# Editing a helical minibinder against an XRE family protein

The target is a putative transcriptional regulator of the XRE family from Myxococcota, and the sequence used here may be a single domain of it. The binder is an 84-residue minibinder. All structures and binding effects described below are predicted by computation, and none has been measured in a laboratory.

Target sequence: MPSYPLVVGAIMTAIPETIDARASTATAVARMSELDIRHLPVMAGDELVGILSQRDLERARAFLDSAPGVVGPNVGDLCTRTLLTVELDAPLDAVATQMADHKLGSALVLDEGELVGIVTNVDMYRCLADLVVQLQASQS

Starting binder: MSEEEKRIFEVAKEAFEEFIEQVKLVDENVSTARARRASYREKFQKGFAYIEKKFKDPEEAERAKRLFKFAFRNFLLYRKARRK

The target site has a largely nonpolar part, including Tyr4, Pro5, Val7, Met12, Ala14, Ile15 and Leu88 in loops, Gly9 and Ala10 in a helix, and Val116 in a strand. Its acidic residues include Asp46, Glu87, Asp89, Asp111, Glu112 and Glu114. The binder faces this surface with its second and third helices. Every edit is made to the binder, and each trial is compared with the best design so far.

## Trial 1: Leu77Ala

Leu77Ala, in the binder's third helix, is predicted to impair binding. Leucine rests against the target's Val7, Gly9, Ala10 and Leu88. The variant cannot be placed reliably, but alanine's lone methyl group probably leaves this nonpolar patch underfilled. Leucine stays.

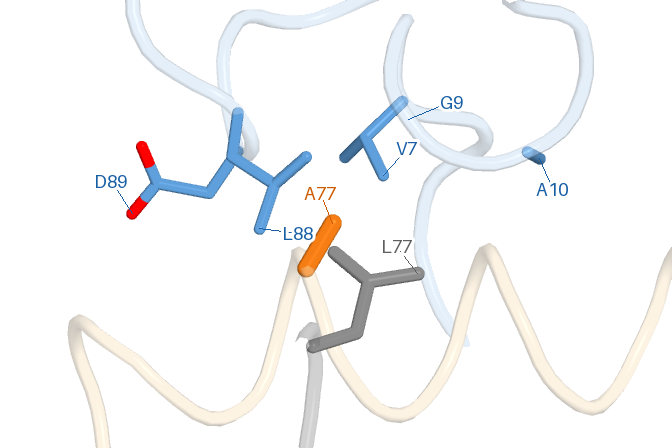
Leu77Ala near the target's Val7, Gly9, Ala10 and Leu88, with the old side chain gray, the new one orange and target residues blue. In every panel, a dashed line is a polar contact in that particular model; the discussion ignores those that don't recur across predictions.

## Trial 2: Leu77Trp

With Leu77Trp, the prediction is for impaired binding. The variant's position on the target is uncertain, so its contacts cannot be read. Tryptophan's rigid double ring may be too large for the space leucine occupies, and the edit is dropped.

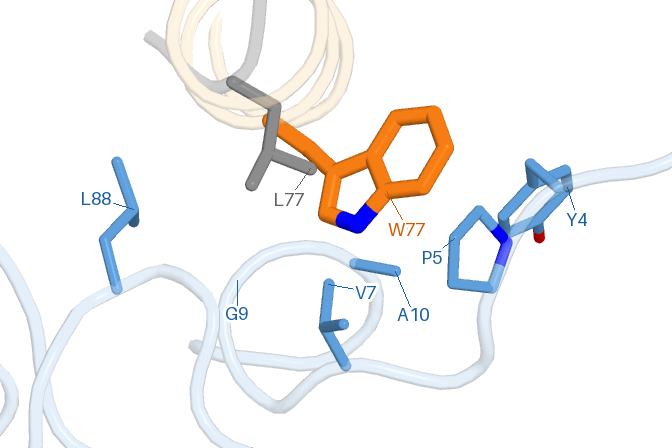
Leu77Trp beside the target's Tyr4, Val7, Ala10 and Leu88.

## Trial 3: Ala33Met

Ala33Met, in the second helix, is predicted to leave binding about the same. Alanine touches the target's Glu112, whereas methionine makes no lasting contact. A longer nonpolar side chain seems to offer little beside this acidic loop, so alanine remains.

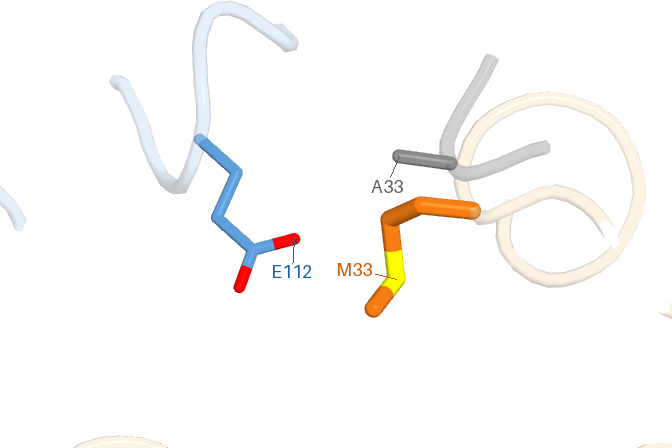
Ala33Met and the target's Glu112.

## Trial 4: Leu77Phe

The edit Leu77Phe is predicted to impair binding. No dependable arrangement of the complex emerges. Together with the tryptophan result, this suggests that the patch around the target's Gly9 and Leu88 accommodates flat aromatic rings poorly. Leucine is retained.

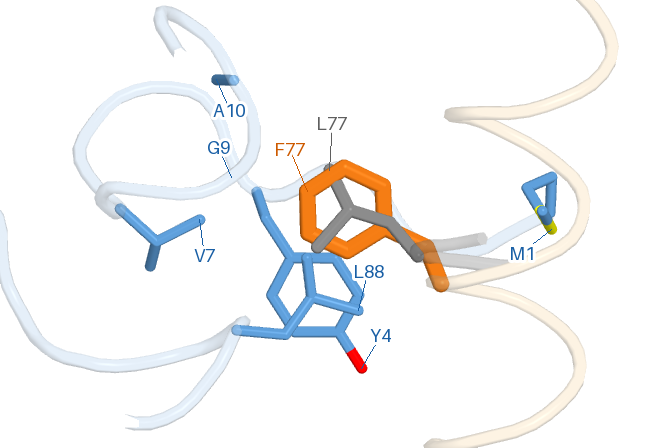
Leu77Phe near the target's Tyr4, Val7, Gly9, Ala10 and Leu88.

## Trial 5: Leu77Met

Leu77Met has no appreciable effect on predicted binding. Methionine keeps leucine's contacts with the target's Val7, Gly9 and Leu88, though not Ala10. Elsewhere, binder Arg73 gains contact with target Gly9, and binder Arg41 leaves target Ile15. All the variants at position 77 fit a preference for a medium-sized, nonaromatic hydrophobic side chain. With nothing gained, leucine stays.

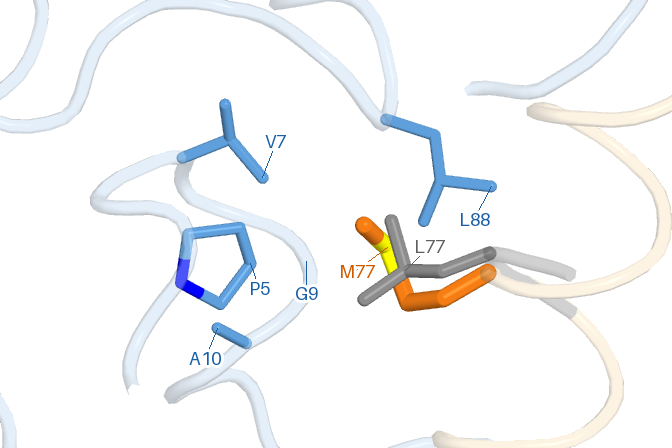
Leu77Met among the target's Val7, Gly9, Ala10 and Leu88.

## Trial 6: Arg83Lys

Predicted binding is essentially unchanged by Arg83Lys, near the end of the third helix. Arginine forms salt bridges with the target's Asp111 and Glu112. Lysine preserves the positive charge, but the variant's placement is too uncertain to tell whether those bridges survive. Arginine is kept.

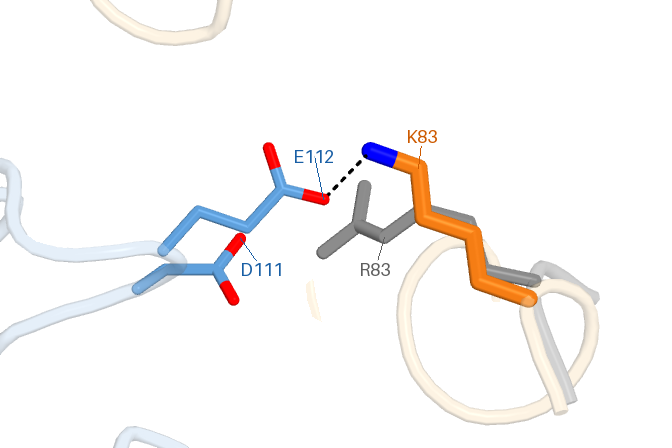
Arg83Lys with the target's Asp111 and Glu112.

## Trial 7: Arg37Leu

Arg37Leu, in the second helix, is predicted to improve binding. Arginine lies against the target's Glu114 without forming a salt bridge, while leucine contacts the nonpolar Val116. Covering that hydrophobic surface plausibly outweighs the loss of a hydrogen bond from binder Arg73 to the backbone of target Met12. This variant becomes the best design so far.

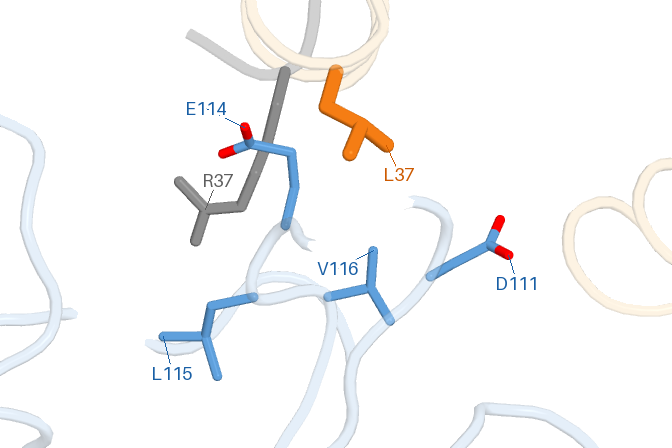
Arg37Leu beside the target's Glu114, Leu115 and Val116.

## Trial 8: Arg34Lys

Arg34Lys is predicted to make little difference to binding. In the best design so far, this second-helix arginine forms salt bridges with the target's Asp46 and Glu114. Lysine keeps only the Glu114 bridge, while binder Arg73 regains its hydrogen bond to target Met12. Either positive side chain appears acceptable, and arginine remains.

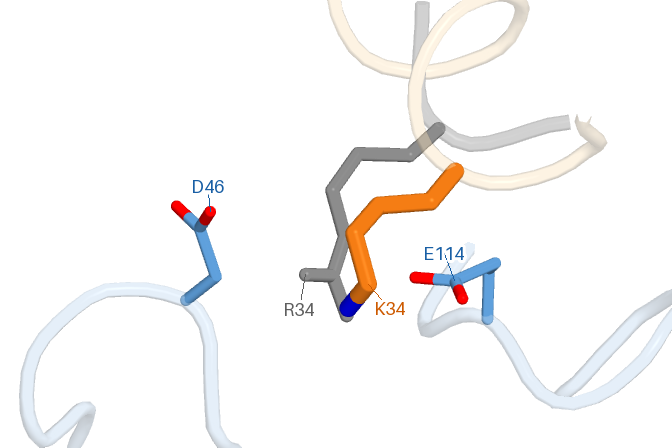
Arg34Lys with the target's Asp46 and Glu114.

## Trial 9: Glu18Thr, Ala33Arg and Arg34Glu

Together, Glu18Thr, Ala33Arg and Arg34Glu are predicted to impair binding severely. Position 18, in the first helix, has no lasting target contact before or after. Arg33 touches the target's Glu114 where alanine touched Glu112, and Glu34 gives up arginine's salt bridges and only grazes Asp46. Binder Arg36 also loses its bridge to target Glu112, and binder Leu37 leaves target Val116. Charge reversal beside acidic residues is a plausible cause, but this trial cannot separate the edits. None is kept.

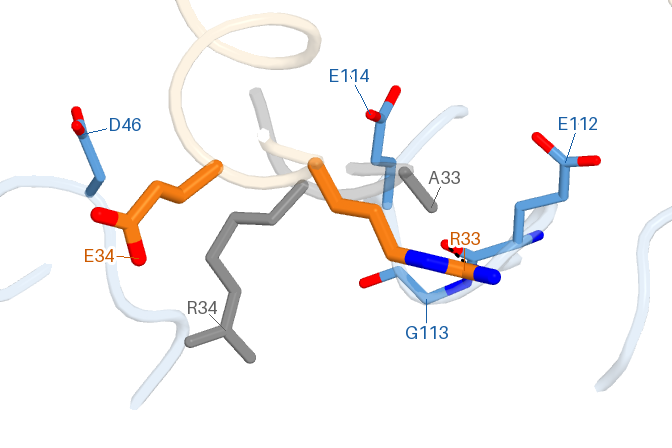
Arg34Glu and Ala33Arg near the target's Asp46, Glu112 and Glu114, with the old binder laid onto the new pose.

## Trial 10: Asn74Met

For Asn74Met, in the third helix, the prediction is improved binding. Asparagine has no persistent contact with the target, whereas methionine reaches Tyr4 and Ala10. Binder Leu77 also gains contact with target Asp89. The longer, flexible hydrophobic side chain probably extends the nonpolar interface, and the edit is carried forward.

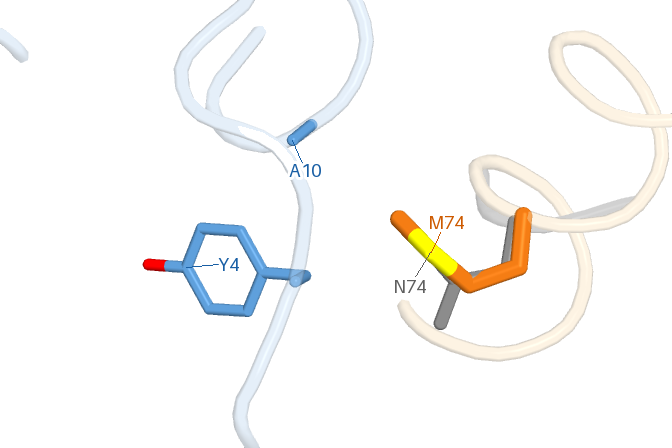
Asn74Met with the target's Tyr4 and Ala10.

## Trial 11: Phe19Leu

Phe19Leu, in the first helix, is predicted to impair binding. Neither side chain makes a lasting target contact, so direct interactions do not explain the result. Binder Arg34 does lose its salt bridge to target Asp46, perhaps because the smaller residue alters how the binder's helices fit together. Phenylalanine stays.

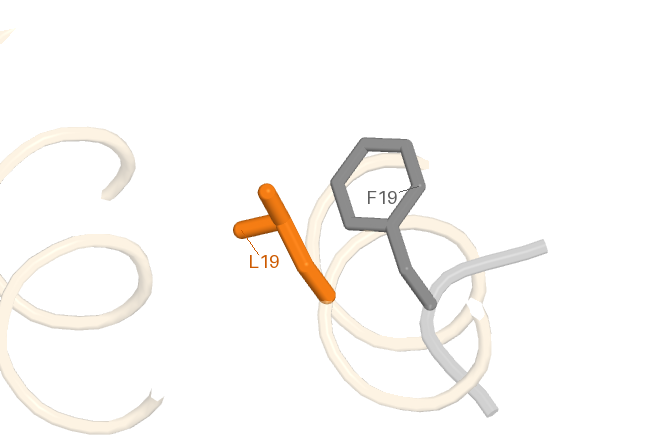
Phe19Leu, with no target residue close enough to be drawn.

## Trial 12: Leu76Phe

A large impairment of binding is predicted for Leu76Phe. This third-helix leucine only brushes the target's Met12, Ala14 and Leu88, and the variant cannot be positioned with confidence. Light contact need not mean spare room: the ring may crowd either the target or the binder itself. The edit is discarded.

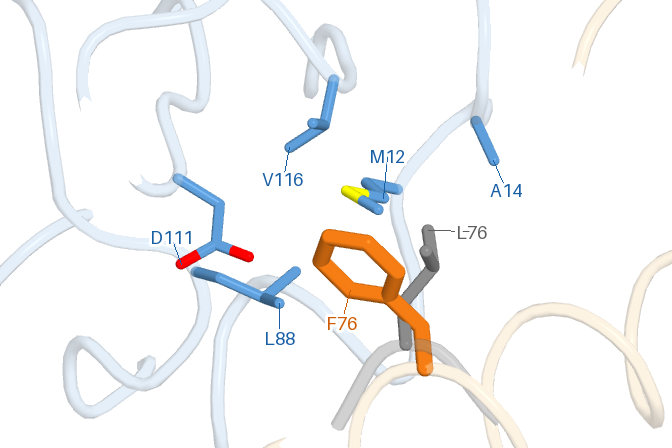
Leu76Phe near the target's Met12, Ala14, Leu88 and Val116, with the variant laid onto the earlier design's pose.

## Trial 13: Glu17Asn, Arg34Glu and Tyr40Arg

The combination of Glu17Asn, Arg34Glu and Tyr40Arg is predicted to impair binding greatly. Position 17 has no lasting target contact in either form, while Arg40 reaches the target's Ile15, which tyrosine did not. Glu34 touches target Gly45 and makes a backbone hydrogen bond with Asp46, but it forfeits the salt bridges and brings negative charge close to Asp20 and Asp46.

Binder Ala33 and Arg36 shift from target Glu112 to Glu114. Binder Phe44 gains target Ile15, and binder Leu37 loses target Val116. Repulsion may drive this rearrangement, although no single edit can be blamed. All are dropped.

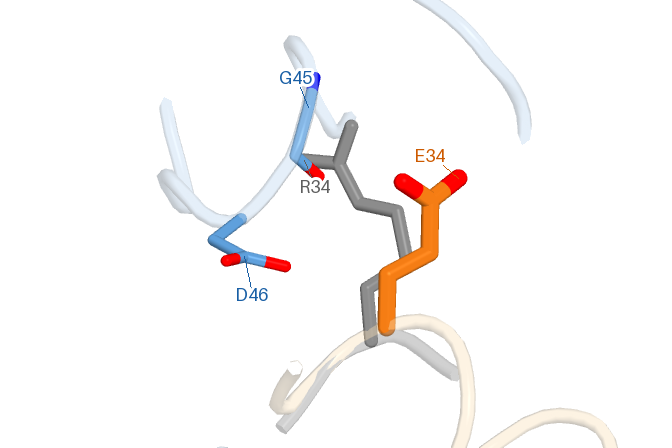
Arg34Glu near the target's Gly45 and Asp46, with the old binder laid onto the new pose.

## Trial 14: Arg41Lys, Tyr78Glu and Lys84Arg

Arg41Lys, Tyr78Glu and Lys84Arg are jointly predicted to improve binding. In the second helix, Lys41 lies against the target's Ile15 just as arginine did. Position 78, in the third helix, has no lasting target contact as either residue, and the terminal Arg84 preserves lysine's salt bridge with target Asp89. These contacts do not explain the gain, and no edit can be credited alone. The whole set enters the best design so far.

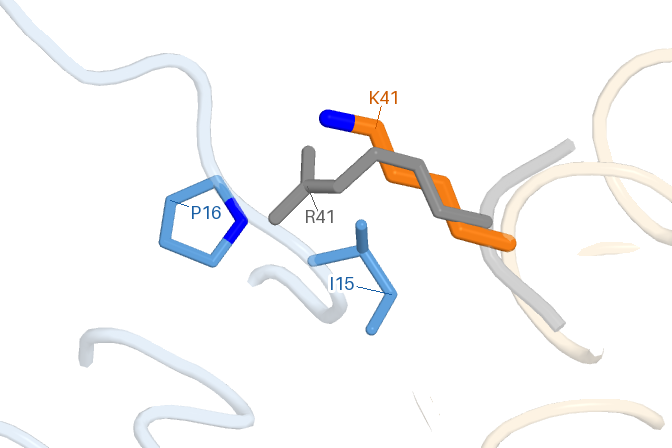
Arg41Lys beside the target's Ile15 and Pro16.

## Trial 15: Arg34Glu

On its own, Arg34Glu is predicted to impair binding. Arginine's salt bridges to the target's Asp46 and Glu114 disappear, and glutamate sits against the like-charged Asp46. Binder Arg84 also loses its bridge to target Asp89. Since lysine was tolerated, positive charge seems to be what position 34 needs. The reversal probably contributed in trials 9 and 13, though it may not account for their larger losses. Arginine stays.

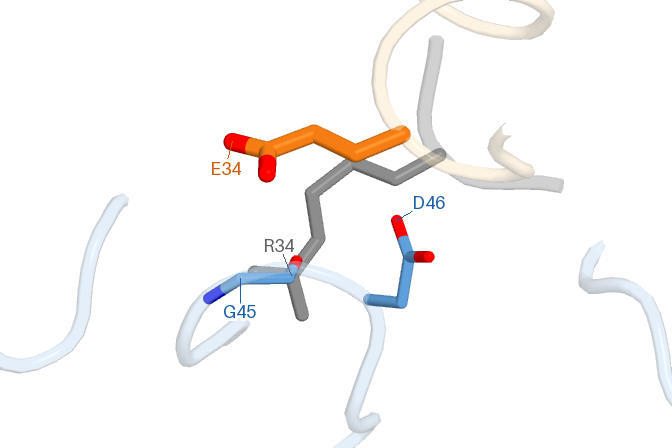
Arg34Glu beside the target's Gly45 and Asp46, with the old binder laid onto the new pose.

## Trial 16: Leu37Arg

Restoring the starting residue with Leu37Arg is predicted to impair binding sharply. Leucine by now contacts both Ile15 and Val116 of the target. Arginine instead lies along Glu114 and Leu115, hydrogen bonding to the Leu115 backbone, and binder Arg34 loses its bridge to target Asp46. As in trial 7, hydrophobic contact appears worth more here than arginine's interactions. Leucine is retained.

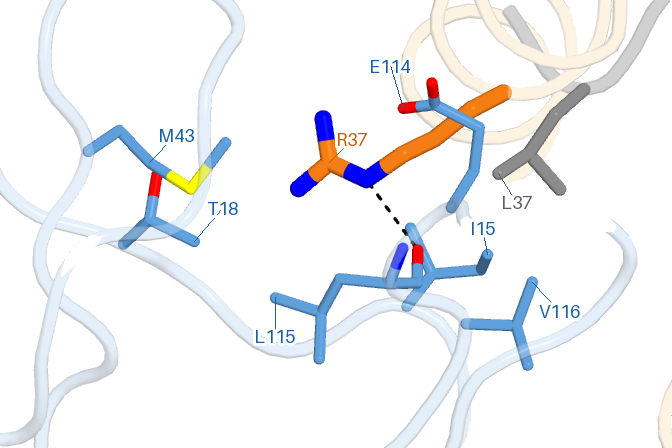
Leu37Arg among the target's Ile15, Glu114, Leu115 and Val116.

## The final design

The best design overall comes from trial 14 and carries Arg37Leu, Arg41Lys, Asn74Met, Tyr78Glu and Lys84Arg. It is predicted to bind far better than the starting design, and its interface is modelled with confidence.

Final binder: MSEEEKRIFEVAKEAFEEFIEQVKLVDENVSTARARLASYKEKFQKGFAYIEKKFKDPEEAERAKRLFKFAFRMFLLERKARRR

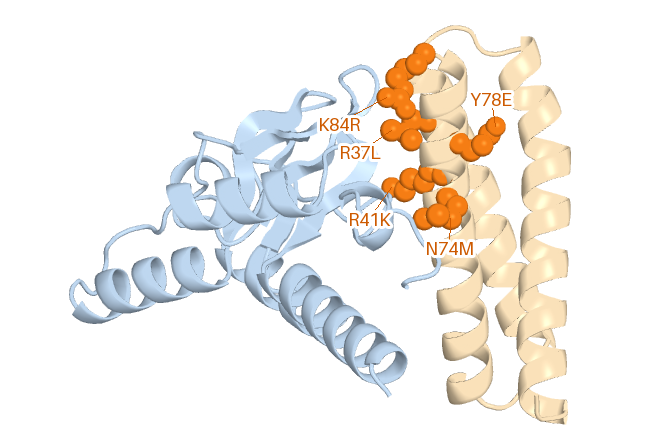
The whole final complex, with the target pale blue, the binder pale orange and the side chains that differ from the start as orange spheres.

## What this target wants from a binder

The predictions favor medium-sized hydrophobic side chains over the target's nonpolar surface. These are leucine at binder position 37 against Ile15 and Val116, methionine at 74 against Pro5 and Ala10, and leucine or methionine at 77 against Val7, Gly9 and Leu88. The binder's Phe70, Phe72 and Arg73, never edited, add contacts with the target's Tyr4, Ala14 and Ile15, and the Ala10 backbone, respectively.

Positive side chains appear to suit the acidic part of the site. Binder position 34 takes arginine or lysine, with arginine bridging both Asp46 and Glu114 of the target. In the final model, binder Arg36 pairs with target Glu112, Lys80 with Glu87 and Asp111, Arg83 with Asp111 and Glu112, and Arg84 with Asp89.

The predictions disfavor glutamate at binder position 34, arginine at 37, phenylalanine at 76, and either alanine or an aromatic ring at 77. They also favor keeping the binder's Phe19, even though it makes no lasting contact with the target.